# Mutations in a nanobody against Halalkalicoccus ferredoxin-1

The nanobody covered a surface of Halalkalicoccus ferredoxin-1 made up of two helical stretches bearing acidic side chains, neighbouring strands and loops, and a tryptophan-bearing C-terminal tail. All structures and outcomes described here were computed, and none was measured.

Target sequence: MTHEITLEWPDDREETFSAEENETVLEAAARAGIRLPYDCRSGTCAECVGQVLKGSIEHRRMPRALEESDRTEGYALLCIAVPREDCRIRTGSRLTAELGSSPWG

Starting nanobody: EVQLVESGGGLVQPGGSLRLSCAASGFTENIYWDSWVRQAPGKGLEWIGRILSGGGTKYNPSLKSLVTISRDNSKNTLYLQMNSLRAEDTATYYCARVDLGSYDYSPDSAIWGQGTTVTVSS

The two are predicted to dock like this:
């Protein structure tokens, strides 16, 4: 079963592509020619973070770079996140700043 | 017109508790976080904590045991519960909202309330 993924970018662009069964969002985007930020691809850094606005994902392994409260708010590591529904996801390298505890001092 | 309005400040005795409110109006349905920030007389701003629309919270570690941030979505209002108040908690307390869809997380981009003053004195 495939799922439709819509990415929202900071410049108000949207990109839509299909994820195959058990593909991560990163893998599916790459197959569609869409570049997503990543570094470790193992869940130990947050470079690949996105925020799931609609739909659901399952992390292929422990998302060590996310706190439980981050996961509750829909943050996901797209390099290890496997869609389980059609998804709408906020993405971009700037989202790493949203994971911090104290942006103002 | 967007607006944040703090209320609930006043005079409280040391050791007391107080709950501040911040009523939000005029905002569209965006992804955002709301912060509580305070400023003691003659001092700089001190960030207390924040809450996202889904209820996730993060706190200043030095204040974490003393405060709780919550939201009542039906009233579009966030709260700051403060316990075991001390004289050093005397400050003006502000709420501020950051629109996460702007990807600008600076204080200058936030919408600020006017503040509510808390005085802790015997």
């Amino acid at each position: 079963m495939t799922h439709e993924i819509t990415l929202e970018w900071p410049d108000d662009r949207e990109e839509t592509f299909s994820a195959e069964e058990n593909e991560t969002v990163l893998e599916a985007a790459a197959r569609a020619g869409i570049r997503l930020p990543y570094d470790c691809r193992s869940g130990t850094c947050a470079e690949c973070v996105g925020q799931v606005l609609k739909g659901s994902i399952e992390h292929r392994r422990m998302p060590r770079a996310l706190e439980e409260s981050d996961r509750t708010e829909g943050y996901a590591l797209l390099c290890i996140a496997v869609p389980r529904e059609d998804c709408r996801i906020r993405t971009g390298s700037r989202l790493t700043a949203e994971l911090g505890s104290s942006p103002w001092g | 017109e967007v607006q944040l309005v703090e209320s609930g400040g006043g005079l409280v005795q040391p050791g007391g508790s107080l709950r501040l409110s911040c009523a939000a109006s005029g905002f569209t349905e965006n992804i955002y976080w709301d912060s509580w920030v305070r400023q003691a007389p003659g001092k700089g701003l001190e960030w207390i904590g924040r809450i996202l629309s889904g209820g996730g919270t993060k706190y200043n570690p030095s204040l974490k045991s003393l405060v709780t941030i919550s939201r009542d979505n039906s009233k579009n209002t966030l709260y700051l519960q403060m316990n075991s108040l001390r004289a050093e908690d005397t400050a003006t307390y502000y709420c501020a909202r950051v629109d996460l869809g702007s990807y600008d997380y600076s204080p200058d981009s936030a919408i600020w309330g006017q503040g509510t003053t808390v005085t802790v004195s015997s």

Numbering is sequential along each chain and follows no antibody scheme. Mutations are always in the binder, and target residues are marked as such. Each variant was made from the current lead, initially the starting nanobody, and compared with it.

## Ser106 to Met

Ser106 in CDR3 only grazed target Trp104. Its mutation to Met seemed to hurt predicted binding badly. No reliable pose emerged, perhaps because the longer side chain lacked room.

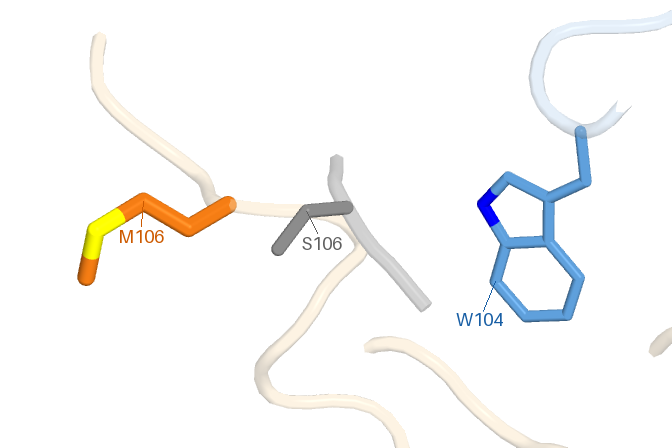
Ser106 to Met, overlaid on the lead's pose near target Trp104, with the old side chain gray, the new orange and the target blue. Each close-up shows one of several predicted models, with close polar atoms joined by dashes; a bond that most other predictions lack is treated as absent in the text.

## Tyr103 to Ser

Tyr103 in CDR3 lay against target Pro10, Arg90, Arg94 and Leu95, hydrogen-bonding to Arg90. With Ser here, the nanobody was predicted to bind far less strongly. Its placement became uncertain, suggesting that a hydroxyl could not replace the ring's packing.

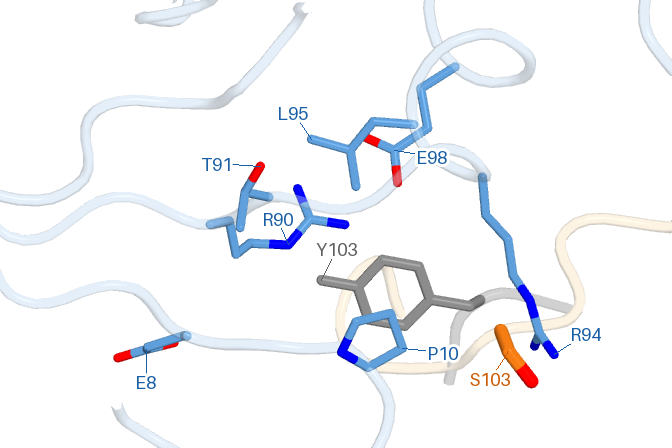
Tyr103 to Ser, overlaid on the lead's pose near target Pro10, Arg90 and Leu95.

## Gly101 to Tyr

Gly101 in CDR3 had no lasting target contact. Tyr appeared to boost modelled binding, and this variant became the current lead. The new side chain hydrogen-bonded to target Glu8 and rested on target Arg90, probably exploiting surface that glycine could not reach.

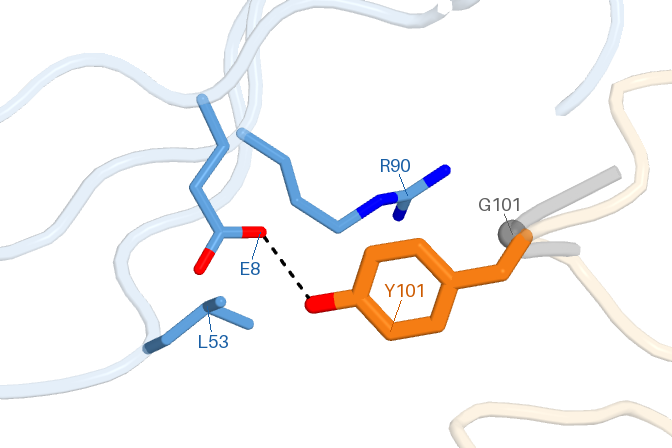
Gly101 to Tyr beside target Glu8, Leu53 and Arg90.

## Leu52 to Arg

Leu52 in CDR2 touched target Glu73 and Tyr75. Following mutation to Arg, predicted binding was enhanced, and the change was kept. Arg retained that packing and added salt bridges to target Asp70 and Glu73 and a hydrogen bond to the target Glu98 backbone, while binder Lys58 lost its bridge to Asp70. Either reach or charge could have helped.

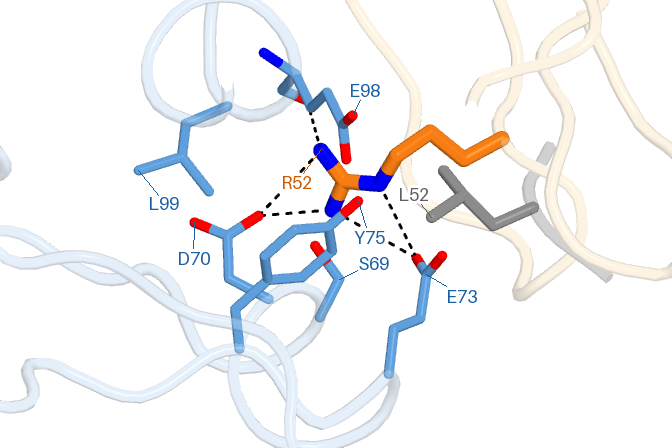
Leu52 to Arg beside target Asp70, Glu73 and Tyr75.

## Ile31 to Asp, Arg50 to Tyr and Tyr105 to Gln

Ile31 in CDR1 skimmed the target, and Arg50 in CDR2 hydrogen-bonded to its backbone from Glu98 to Gly100. Tyr105 in CDR3 bonded to target Arg94, Glu98 and Trp104. Together, the mutations seemed to hurt predicted binding severely. No dependable complex was modelled, and no single change could be blamed.

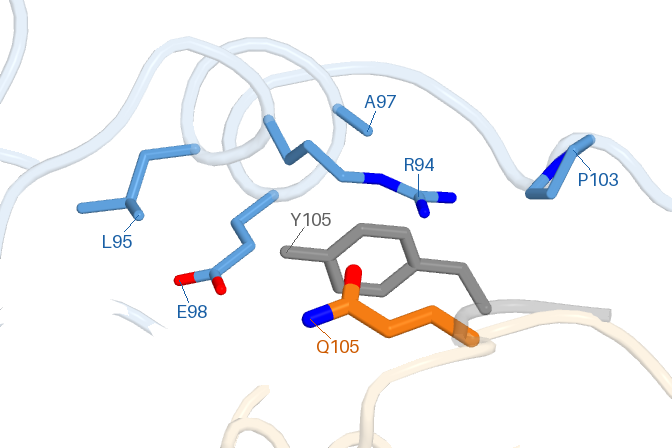
Tyr105 to Gln, overlaid on the lead's pose near target Arg94, Ala97 and Glu98.

## Val98 to Trp, Tyr103 to Gln and Asp104 to Gln

In CDR3, Val98 touched target Trp104, Tyr103 touched target Pro10, Arg90 and Leu95, and Asp104 had no steady partner. So mutated, the nanobody was expected to bind less strongly. Trp98 reached target Pro103, but Gln103 lost target Arg90, and binder Ser35 and Val37 lost target Trp104. Either loss may have contributed.

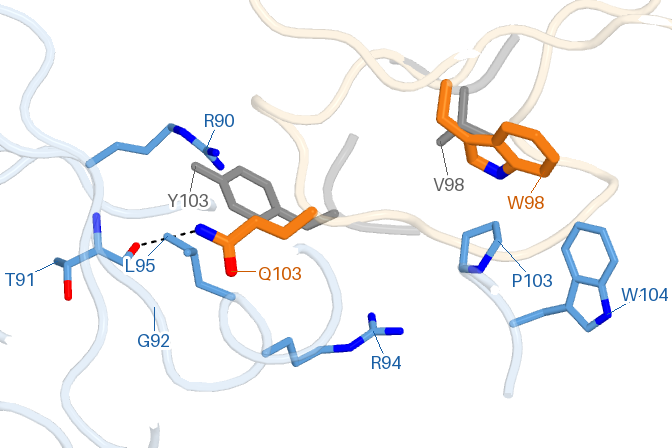
Tyr103 to Gln and Val98 to Trp with target Arg90, Leu95 and Trp104.

## Trp33 to Met, Tyr101 to Gly and Ser102 to Tyr

Trp33 in CDR1 lay against target Glu98, Ser102 and Pro103. Tyr101 engaged target Glu8 and Arg90, while binder Ser102 had no steady contact. The combination appeared to compromise computed binding greatly. Met33 missed target Pro103, Tyr102 found no partner, and both Gly101 and binder Tyr103 lost target Arg90, plausibly a cumulative cost.

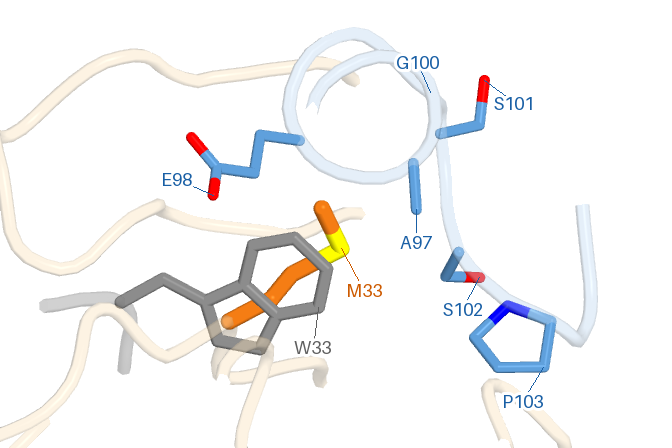
Trp33 to Met beside target Glu98, Ser102 and Pro103.

## Ile31 to Arg

Ile31 lightly touched target Gln51, Leu53 and Arg90. Following mutation to Arg, predicted binding was reduced. A new hydrogen bond to target Gln51 apparently failed to offset those that binder Arg50 and Gly54 lost with target Glu98 and Glu73, respectively.

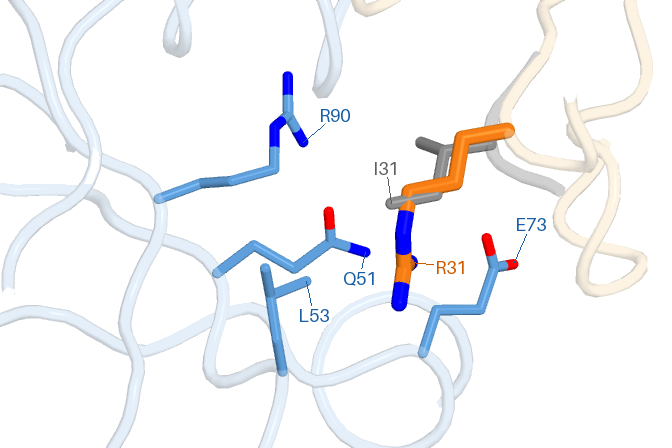
Ile31 to Arg beside target Gln51, Leu53 and Arg90.

## Tyr103 to Arg

Tyr103 both packed against target Arg90 and hydrogen-bonded to it. Arg seemed to hurt modelled binding sharply. It still touched target Pro10 and Leu95 and bonded to the target Thr91 backbone, but placed a positive charge near target Arg90, probably causing repulsion.

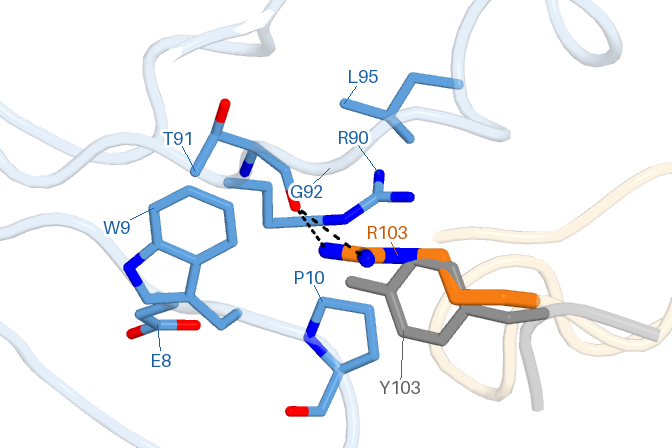
Tyr103 to Arg beside target Pro10, Arg90 and Thr91.

## Gly55 to Tyr, Tyr101 to Ile and Tyr103 to Gln

Gly55 in CDR2 brushed target Glu73, and both tyrosines lay against target Arg90. This variant was predicted to bind less strongly. Tyr55 added no firm contact, Ile101 merely grazed target Pro10 and Arg90, and Gln103 lost that arginine, making looser packing there a possible cause.

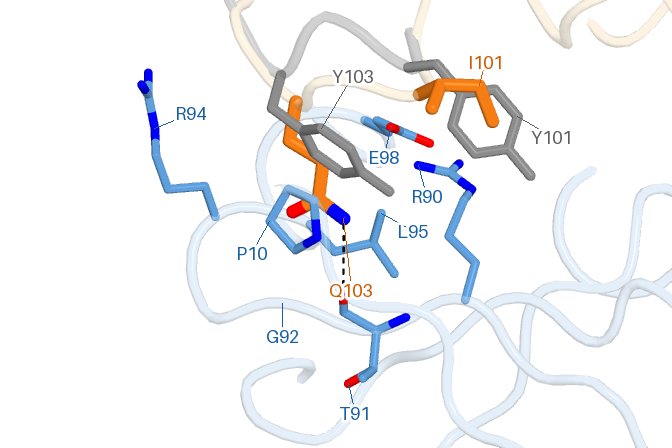
Tyr103 to Gln and Tyr101 to Ile with target Pro10, Arg90 and Leu95.

## Arg52 to Met

Arg52 formed salt bridges with target Asp70 and Glu73. Met appeared neutral in the predictions, and the lead kept Arg. Met preserved packing against target Glu73 and Tyr75, while binder Lys58 regained its bridge to target Asp70. Charge at position 52 thus seemed dispensable.

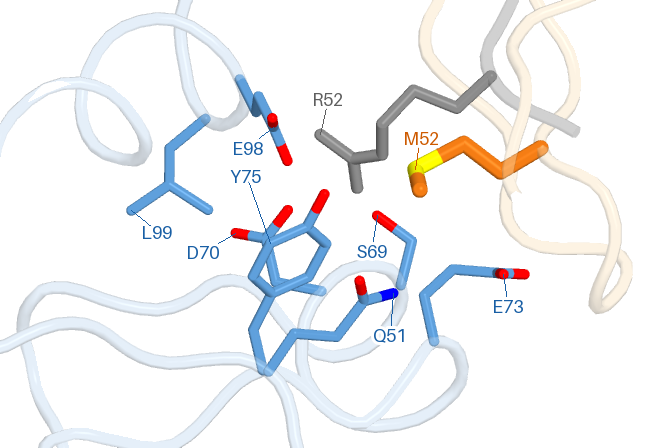
Arg52 to Met beside target Asp70, Glu73 and Tyr75.

## Glu29 to Tyr, Asn30 to Thr and Tyr101 to Leu

Glu29 and Asn30 in CDR1 made no lasting contacts, whereas Tyr101 engaged target Glu8 and Arg90. Following these mutations, predicted binding was enhanced, and all three entered the current lead. Leu101 still lay against target Arg90 but lacked the hydrogen bond, and Tyr29 and Thr30 found no partners. The contacts did not explain the gain.

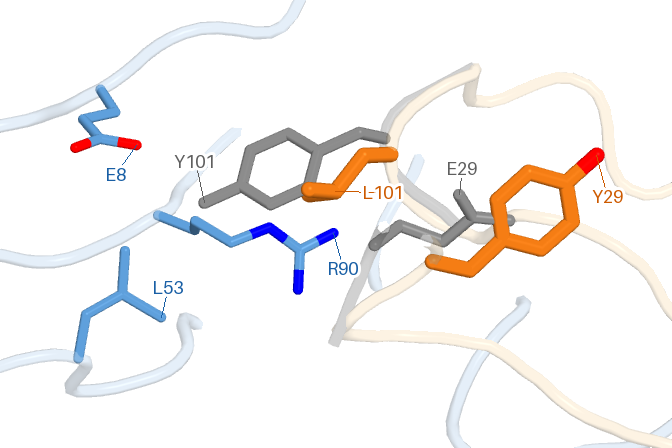
Tyr101 to Leu and Glu29 to Tyr with target Glu8, Leu53 and Arg90.

## Arg52 to Leu

Arg52 still bridged target Asp70 and Glu73. Returning to Leu seemed to hurt computed binding greatly. Like Met, Leu kept the packing and lost the polar contacts, while binder Lys58 recovered target Asp70. Lost charge was therefore an incomplete explanation, and a long, unbranched side chain may simply fit better.

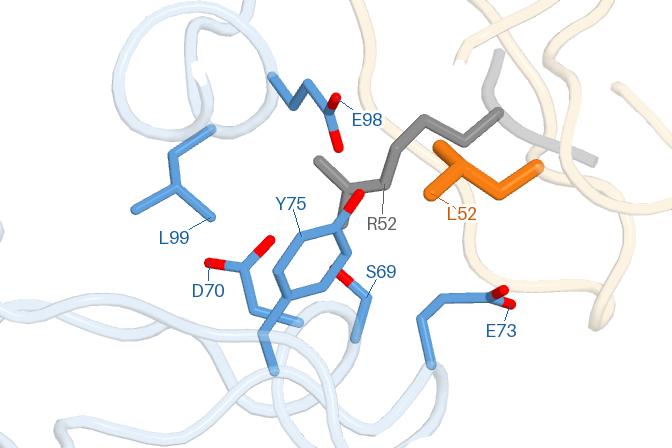
Arg52 to Leu beside target Asp70, Glu73 and Tyr75.

## Tyr105 to Gly

Tyr105 rested on target Arg94, Ala97 and Glu98. With Gly here, the nanobody was expected to bind much less strongly. No convincing pose remained, probably reflecting the loss of both ring packing and side-chain hydrogen bonds.

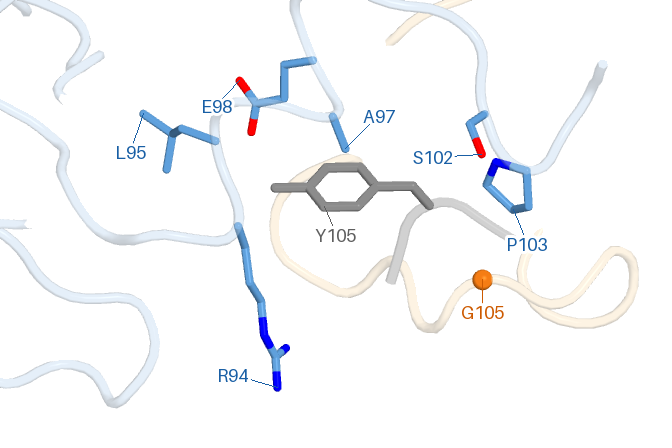
Tyr105 to Gly, overlaid on the lead's pose near target Arg94, Ala97 and Glu98.

## Trp33 to Tyr, Tyr103 to Glu and Pro107 to Phe

Trp33 now touched target Ala97, Glu98, Gly100 and Ser101, Tyr103 held target Arg90, and Pro107 in CDR3 met target Trp104. The mutations appeared to compromise predicted binding severely. With three contact sites altered and no trustworthy pose, their effects could not be separated.

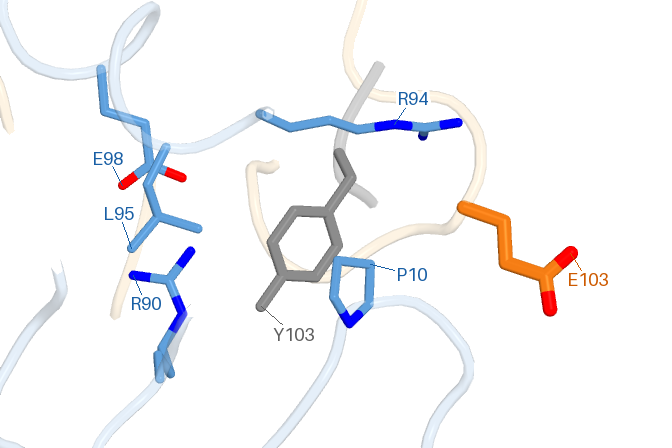
Tyr103 to Glu, overlaid on the lead's pose near target Arg90, Arg94 and Glu98.

## Leu100 to Tyr

Leu100 in CDR3 leaned on target Glu98. Following mutation to Tyr, modelled binding was greatly reduced. The nanobody could not be placed reliably, suggesting too little room for the ring.

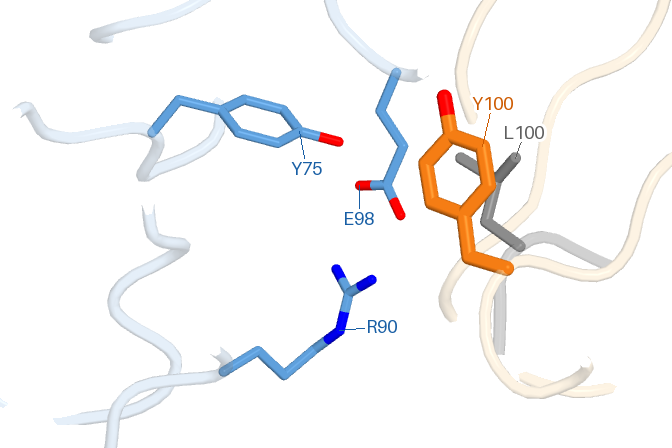
Leu100 to Tyr beside target Tyr75, Arg90 and Glu98.

## Tyr105 to Ile

Tyr105 hydrogen-bonded to target Glu98 and the target Arg94 backbone. Ile seemed to hurt predicted binding badly. No clear pose emerged, implying that hydrophobic bulk could not replace tyrosine's reach and hydroxyl.

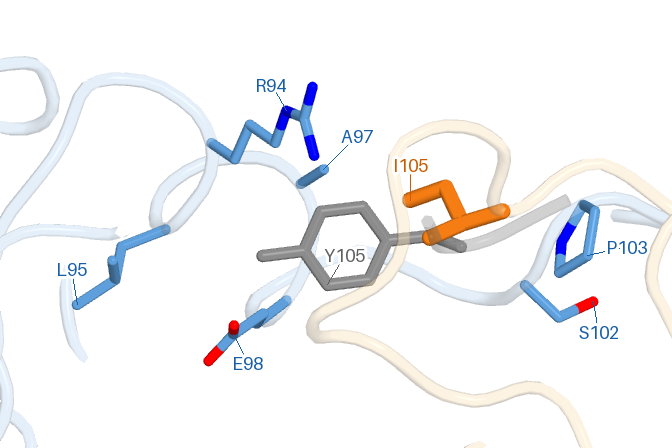
Tyr105 to Ile beside target Arg94, Ala97 and Glu98.

## Gly54 to Tyr, Gly55 to Asn and Leu100 to Tyr

The Gly54 backbone in CDR2 hydrogen-bonded to target Glu73, which Gly55 brushed, and Leu100 touched target Glu98. This variant was predicted to bind far less strongly and had no settled pose. Leu100 to Tyr had done as much alone, so the effect of replacing the glycines remained unknown.

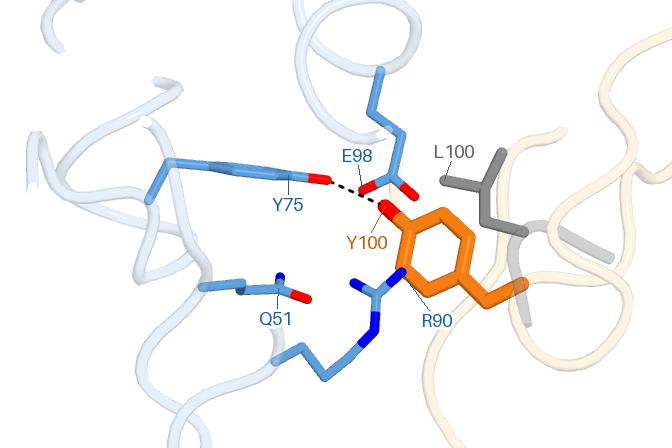
Leu100 to Tyr with target Gln51, Tyr75, Arg90 and Glu98.

## Tyr103 to Gly

Tyr103 sat among target Pro10, Arg90, Arg94 and Leu95. Gly appeared to compromise computed binding heavily. As with Ser, the pose became uncertain, consistent with the ring acting as an anchor.

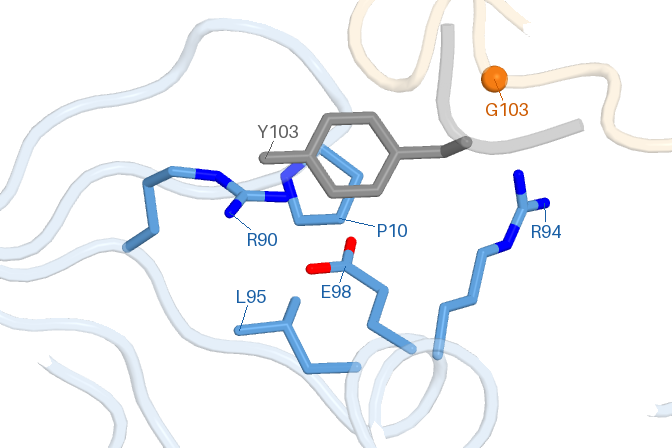
Tyr103 to Gly, overlaid on the lead's pose near target Pro10, Arg90 and Leu95.

## What the target wants from a binder

The best design carried Glu29 to Tyr, Asn30 to Thr, Leu52 to Arg and Gly101 to Leu, and its predicted binding was far better than that of the start.

Final sequence: EVQLVESGGGLVQPGGSLRLSCAASGFTYTIYWDSWVRQAPGKGLEWIGRIRSGGGTKYNPSLKSLVTISRDNSKNTLYLQMNSLRAEDTATYYCARVDLLSYDYSPDSAIWGQGTTVTVSS

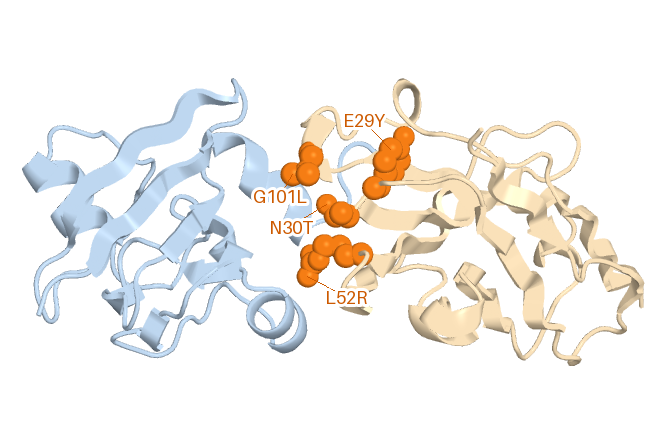
The final complex, with the target pale blue, the binder pale orange and side chains differing from the start as orange spheres.

The predictions favored two CDR3 tyrosines that combined packing with hydrogen bonds: Tyr103 against target Arg90 and its neighbours, and Tyr105 against target Arg94 and Glu98. They also favored Leu over Tyr at binder position 100, a side chain at 101 that covered target Arg90, such as Leu or Tyr, and a long, flexible Arg or Met at 52.

Around these positions, binder Trp33 and Arg50 held the start of the target's tail, while binder Ser35, Val37, Trp47, Ala96, Val98, Pro107, Ala110 and Trp112 enclosed target Trp104. None of these binder residues was mutated alone, so their individual importance remained uncertain.

The predictions argued against replacing either anchoring tyrosine, placing Arg at 31 or 103 near target Arg90, using branched Leu at 52, or enlarging Ser106 to Met beside the target's tryptophan.